# Mutating a minibinder against a DUF5405 protein

The target is a DUF5405 domain-containing protein from Rahnella.

Target sequence: MIRISVGDNWVVTSDCYQFILNKKKTVLSGDKKGQEYLEATAYYAKIDQLVKGLLHFHIRDSDVRTLAKLADEIANIGDLCRVAFNVTQSGK

Starting binder: SRLERELTARIRGGERAFRRRVERLLRENPGSREARRMLRIWLRVFIRIVRNTLRNLRRAFAQESAEDIAETMVGFQISEDNMMDAL

The predicted pose of the binder on its target:
């Protein structure tokens, strides 16, 4: 399972189907006030789509570049998983 | 609120459109067991995204956060486009 911090407020995770851009949030009221949680904000089939999609959110350029470097490493590891996954998706 | 109902309906409309697309592709591909299996998996994935999006939207309205409402809807539109492209 992938878990990569992007700046202070965002975390990239994955499941067996997709990459997920999560925002770090804090519980605002109640018994758990002040506790942090991750809110899944956007879903992408490929990590490079996620990196490009960061332009739709207020994320610093330096954090985008850091993730882009890591995305190359993720893509290399993910190629083996993606090949197995893509064979079952009928034709890519 | 009226806005919450309208945005909920927009999200549910996206679910219906995605379901129609998957069901059409299933009818057009009767001979490929693996293609049909993957189409059904993608439908379940999108339904999960819809449910998560509706939960996030409800929370954003409860917190009276216009920023969170906007982020939820932008994120859903991106996710919908990505999932449609994957079909």

All structures and outcomes here are computational predictions, and none has been tested by experiment.

## Candidate 1: I41→R

In the binder's second helix, I41 packs against the target's loop residue Y17. Does I41→R gain or lose predicted affinity compared with the starting design?

Result: It loses a great deal of predicted affinity, and the starting design remains the running best. No reliable bound arrangement emerges. A long, charged arginine is probably a poor substitute for a compact hydrophobic group against the tyrosine ring.

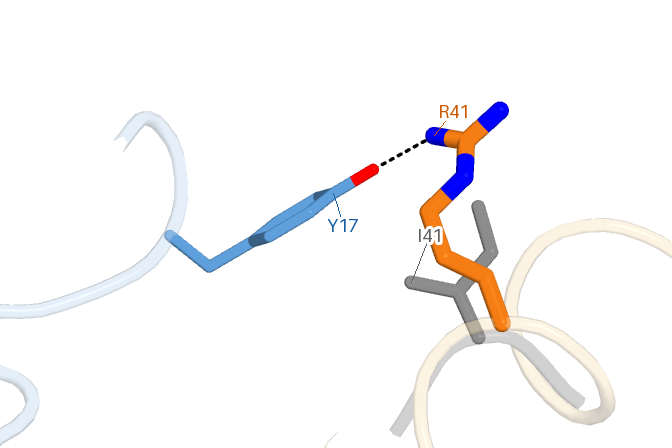
The I41→R site beside target Y17, with the old side chain in gray, the new one in orange and target residues in blue. Throughout, dashed lines are the polar contacts of just the one model drawn; only those that persist from model to model count as bonds in the text.

## Candidate 2: E71→Y

E71, in the binder's third helix, lies against target K23 and forms a salt bridge with it. Is the binder improved by E71→Y?

Result: It appears not; predicted binding worsens sharply, and the mutation is dropped. The complex cannot be modelled with confidence. Tyrosine removes the charge that pairs with the lysine and adds a bulky ring, and either change could be responsible.

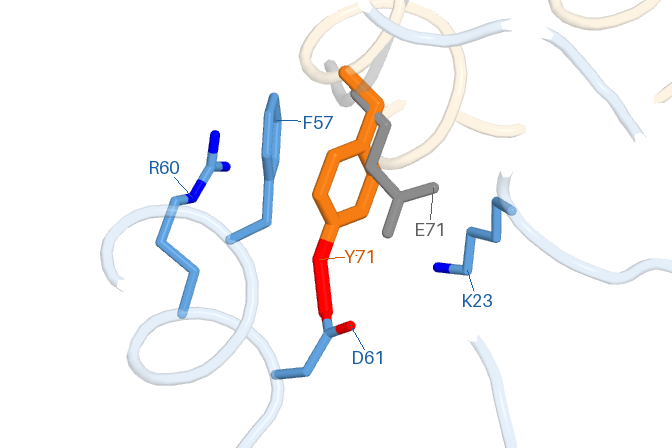
E71→Y with target K23, F57, R60 and D61.

## Candidate 3: I49→A/N56→V

On the binder's second helix, I49 packs against target Y43, while N56 touches target E39 and hydrogen-bonds to the backbone of target A40. What happens to predicted binding with I49→A/N56→V?

Result: It gets much weaker in the model, with no dependable docking, so neither mutation is kept. Alanine offers less packing surface and valine's side chain cannot hydrogen-bond. Both losses are plausible causes, but the pair does not separate them.

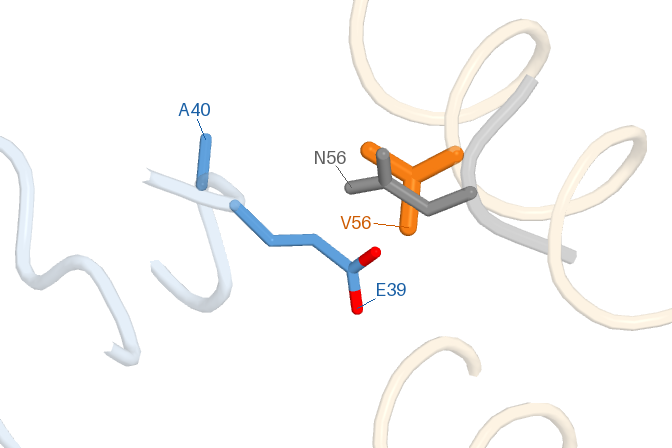
N56→V with target E39 and A40.

## Candidate 4: D68→W

D68, early in the binder's third helix, forms a salt bridge with target K25. Is it correct to say that D68→W outperforms the running best in predicted binding?

Result: Incorrect; it underperforms badly and is discarded. The binder's placement becomes uncertain. This lysine-bearing strand of the target seems to suit a small acid far better than a large, uncharged ring.

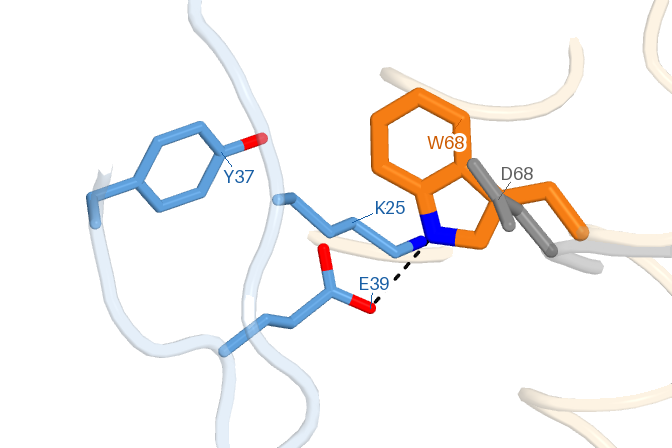
D68→W with target K25, Y37 and E39.

## Candidate 5: Q63→E

Q63, toward the end of the binder's second helix, rests on the target's loop residue L28. Which label fits the predicted effect of Q63→E: beneficial, detrimental or neutral?

Result: Beneficial, and this candidate becomes the running best. Glutamate has nearly the shape of glutamine and still rests on L28, while binder N52 loses its hydrogen bond to the backbone of target A40. The added negative charge might suit the lysines on this part of the target, but no new salt bridge appears, so the contacts leave the gain unexplained.

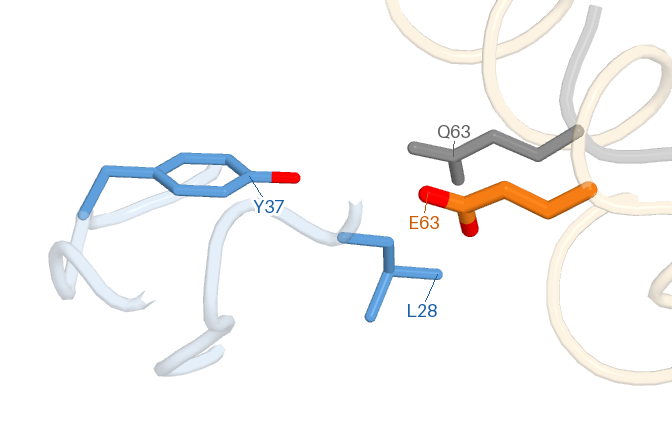
Q63→E with target L28 and Y37.

## Candidate 6: I41→F

Binder I41, which packs against target Y17, now becomes an aromatic residue. Does I41→F gain or lose predicted affinity compared with the running best?

Result: It loses predicted affinity heavily, and I41 stays. No convincing complex forms. Since both phenylalanine and arginine fare badly, hydrophobicity alone seems insufficient here; the site probably needs isoleucine's compact shape.

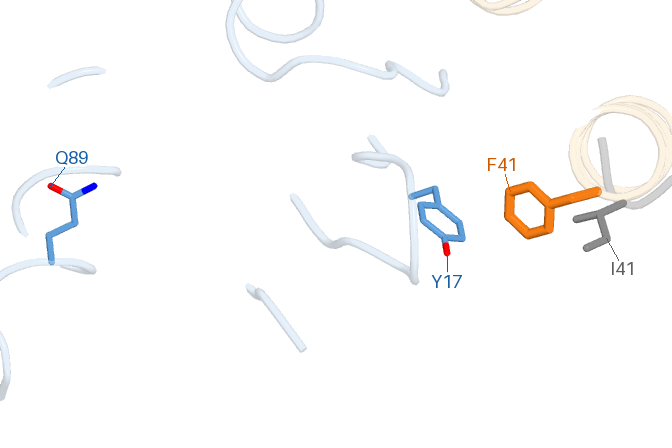
I41→F with target Y17 and Q89.

## Candidate 7: R37→L

The binder's R37, in its second helix, makes no lasting contact with the target. Is the binder improved by R37→L?

Result: It appears not; predicted binding worsens greatly, so the arginine stays. The variant has no trustworthy bound position. The contacts do not explain this, although an indirect effect on the binder's fold or charge is possible.

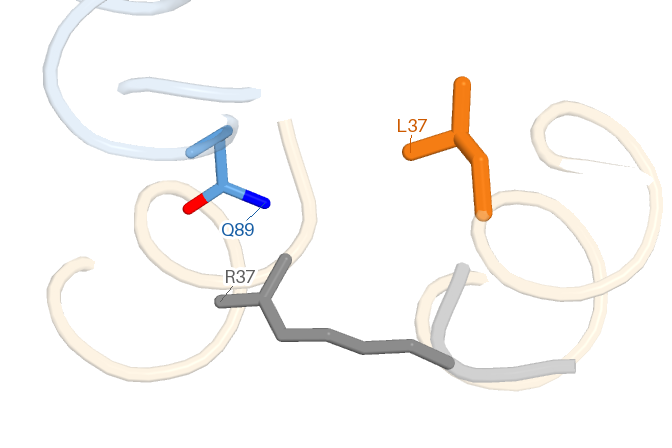
R37→L near target Q89, with the variant laid onto the earlier design's pose.

## Candidate 8: W42→R/I78→Q

W42, in the binder's second helix, packs against target Y17. I78, in its third, sits against target Y44, H56 and F57. What happens to predicted binding with W42→R/I78→Q?

Result: It improves in the model, and both mutations enter the running best. R42 has no persistent target contact. Q78 gives up F57 but keeps its packing on Y44 and H56 and adds a hydrogen bond to H56. Nearby, binder V74 now touches target H56, and binder N82 trades its hydrogen bond to the target's Y43 backbone for packing on target Y44 and Q49. Glutamine may suit a patch whose rings carry polar groups, but this candidate alone cannot assign credit to either mutation.

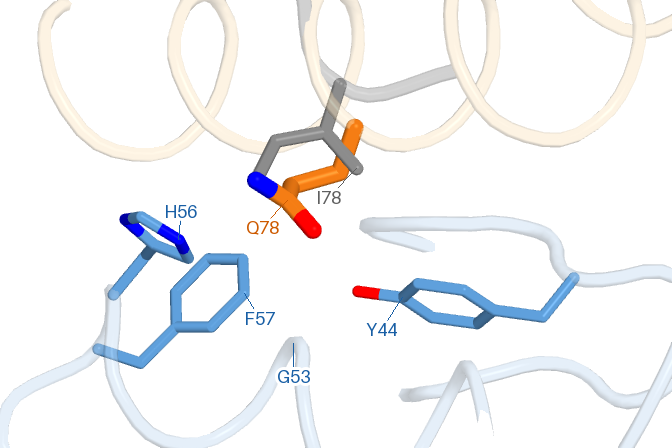
I78→Q with target Y44, G53, H56 and F57.

## Candidate 9: E71→W

In the running best, binder E71 packs against target W10 and K23 and forms a salt bridge with K23. Is it correct to say that E71→W outperforms the running best in predicted binding?

Result: Incorrect; it falls far short, and E71 is retained. The binder shifts, and W71 lies against target W10, F57 and D61, without touching K23. Binder Q78 gains a hydrogen bond to target Y44, binder N82 bonds to target Q49 and the Y43 backbone, and binder V74 leaves target H56. Together with the tyrosine result, this suggests that aromatic packing cannot replace the charge pair.

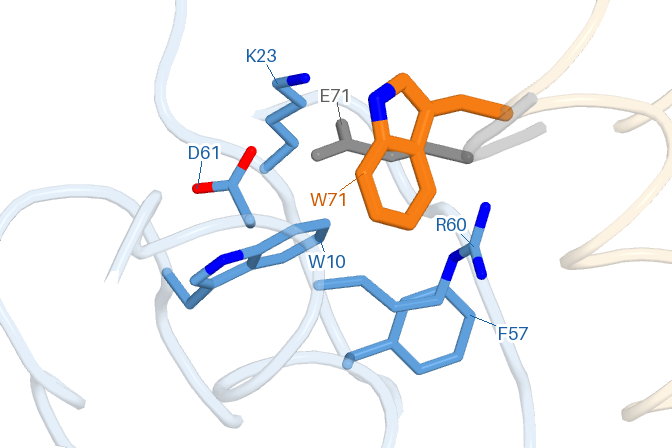
E71→W with target W10, K23, F57, R60 and D61.

## Candidate 10: R59→L/S79→M

R59, in the binder's second helix, packs against target Y37 and forms a salt bridge with target E39. S79, in its third, touches target Y43 and hydrogen-bonds to that residue's backbone. Which label fits the predicted effect of R59→L/S79→M: beneficial, detrimental or neutral?

Result: Strongly detrimental, and neither mutation is kept. No credible docking is found. Both replace a polar partner with a hydrophobic group, and methionine may also crowd the target strand, but their separate effects are unknown.

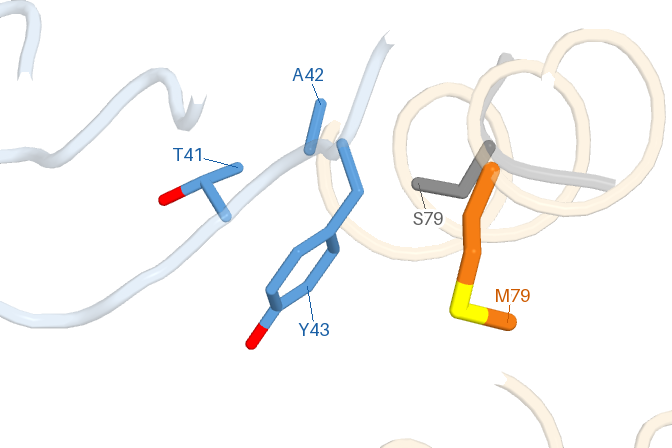
S79→M with target T41, A42 and Y43, the variant laid onto the earlier design's pose.

## Candidate 11: Q78→I

Binder Q78 packs against target Y44 and H56 and hydrogen-bonds to H56. This mutation restores isoleucine while leaving binder R42 in place. Does Q78→I gain or lose predicted affinity compared with the running best?

Result: It loses predicted affinity, so Q78 stays. Isoleucine regains target F57 but cannot hydrogen-bond to H56. Binder V74 loses target H56, binder N82 leaves target Q49 and bonds to the Y43 backbone again, and binder E71 touches target T41. This reversal isolates a benefit of glutamine, probably from its hydrogen bond and the neighbouring packing it allows.

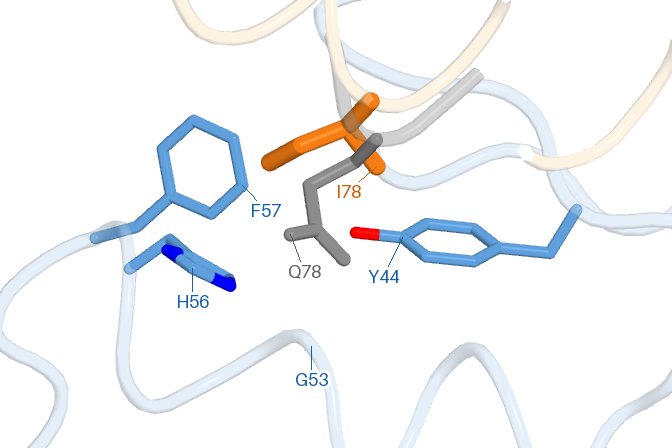
Q78→I with target Y44, G53, H56 and F57.

## Candidate 12: V45→M/R59→V

On the binder's second helix, V45 packs against target Y17, while R59 lies on target Y37 and pairs with target E39. Is the binder improved by V45→M/R59→V?

Result: It appears not; predicted binding worsens, and both mutations are dropped. M45 still meets Y17, but V59 has no stable target contact, and binder M83 comes away from target Y43 and Y44. Binder N52 regains its bond to the target's A40 backbone, and binder D68 gains a salt bridge with target K23. Losing the arginine is a plausible cause, though neither mutation is tested alone.

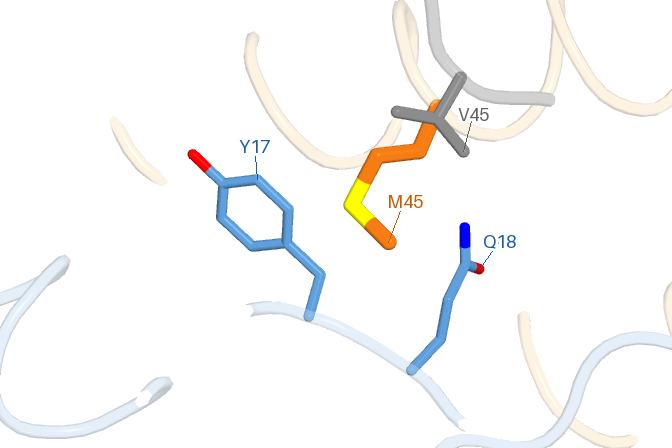
V45→M with target Y17 and Q18.

## Candidate 13: G75→I

G75, in the binder's third helix, only grazes target T41, A42 and F57. What happens to predicted binding with G75→I?

Result: It gets far weaker in the model, and glycine stays. The binder finds no well-defined place on the target. The helix probably passes so close here that a branched side chain pushes the partners apart.

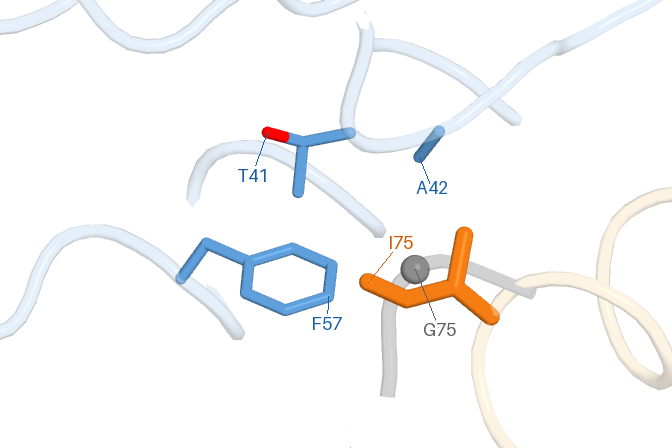
G75→I with target T41, A42 and F57.

## Candidate 14: M83→Y

M83, late in the binder's third helix, packs against target Y43 and Y44. Is it correct to say that M83→Y outperforms the running best in predicted binding?

Result: Incorrect; it underperforms by a wide margin and is set aside. Y83 loses that packing and hydrogen-bonds to target Q18. Binder Q78 gains hydrogen bonds to target Y44 and the backbone of target G53, and also packs on G53. The rigid ring may fit poorly where a flexible chain lies easily, and the extra bonds evidently do not compensate.

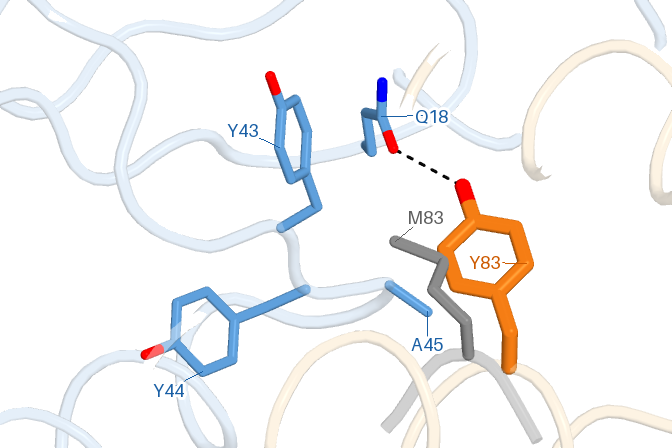
M83→Y with target Q18, Y43, Y44 and A45.

## Candidate 15: V45→L

Binder V45 packs against target Y17, one helical turn from binder I41. Which label fits the predicted effect of V45→L: beneficial, detrimental or neutral?

Result: Beneficial, and this candidate becomes the running best. L45 keeps the Y17 contact, and binder M38 now joins it there. Binder Q78 gains a hydrogen bond to target Y44, while binder V74 loses target H56. Leucine reaches slightly farther than valine and favors helices, which may tighten the cluster around the tyrosine. The earlier methionine came with a second mutation, so it cannot show whether length alone helps.

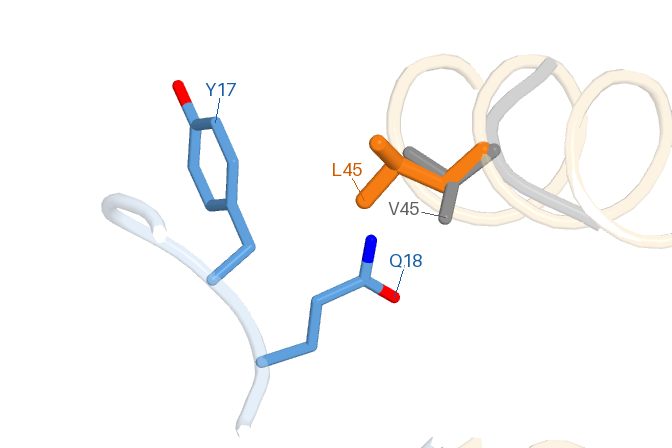
V45→L with target Y17 and Q18.

## Candidate 16: M83→Q

Binder M83 now packs against target Y43, Y44 and A45. Does M83→Q gain or lose predicted affinity compared with the running best?

Result: Neither; predicted affinity is roughly conserved, and M83 is retained. Q83 replaces the packing with hydrogen bonds to target Q18 and the Y43 backbone, apparently an even trade. Tyrosine also reaches Q18 yet fares much worse, so a slender, flexible shape seems to matter more than polarity.

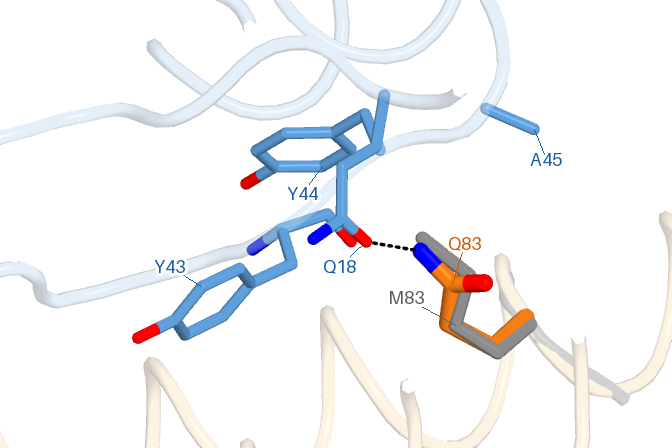
M83→Q with target Q18, Y43, Y44 and A45.

## Candidate 17: R48→G

R48, in the binder's second helix, has no sustained contact with the target. Is the binder improved by R48→G?

Result: It appears not; predicted binding hardly changes, and the running best keeps R48. G48 makes no lasting contact either. The side chain seems dispensable for the interface, although glycine generally makes helices less stable.

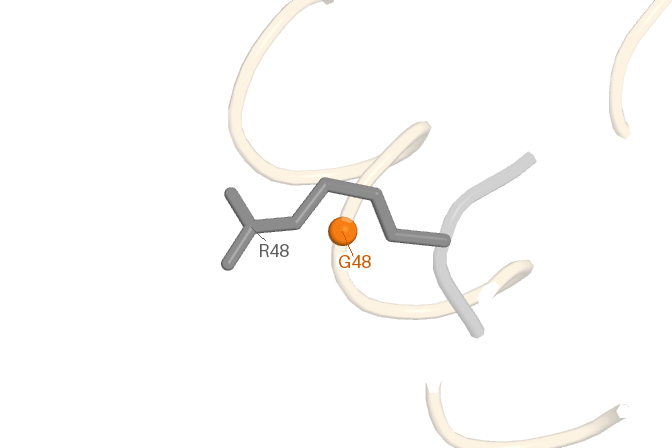
R48→G, with no target residue close enough to be drawn.

## The resulting design

The best design overall is candidate 15, which carries W42→R/V45→L/Q63→E/I78→Q. It has a confidently modelled interface and far better predicted binding than the starting design.

Final binder: SRLERELTARIRGGERAFRRRVERLLRENPGSREARRMLRIRLRLFIRIVRNTLRNLRRAFAEESAEDIAETMVGFQQSEDNMMDAL

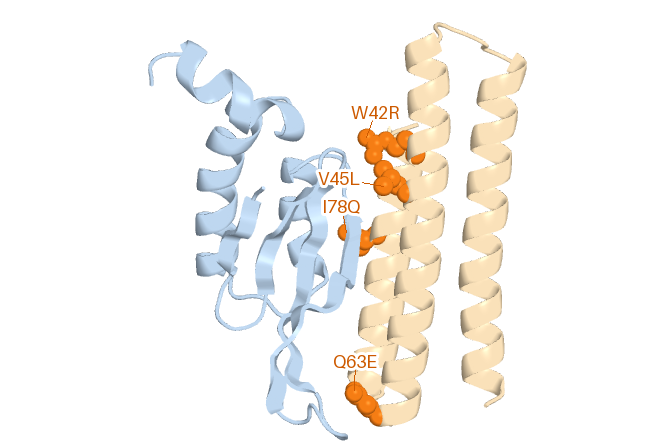
The whole final complex, with the target in pale blue, the binder in pale orange and side chains that differ from the start as orange spheres.

## What this target wants from a binder

Around target Y17, the predictions favor aliphatic packing from binder M38, I41 and L45, with leucine preferred to valine at 45. Binder R42 hydrogen-bonds to the Y17 backbone in the final model, though its own contribution is untested.

Along the target strand from Y37 to Y44, the favored design mixes packing with polar pairing. Binder I49 and M83 lie on target Y43, binder N52, N56 and S79 hydrogen-bond to the target backbone, and binder R59 pairs with target E39. Positions 49, 56, 59 and 79 change only in pairs, so their individual importance is uncertain. Position 83 accepts methionine or glutamine, and position 75 appears to need very little bulk, as glycine provides.

The predictions also favor acids at binder 68 and 71, facing target K25 and K23, and glutamate at 63 beside target L28. At binder 78 they favor glutamine, which both packs against and hydrogen-bonds to target Y44 and H56, flanked by binder V74 on target F57 and binder N82 on target Y44 and Q49.

They disfavor the aromatic replacements tried at binder 41, 68, 71 and 83, arginine at 41 and isoleucine at 75. A lack of contacts does not make a position safe to change: binder R48 tolerates glycine, yet leucine in place of binder R37 sharply weakens predicted binding.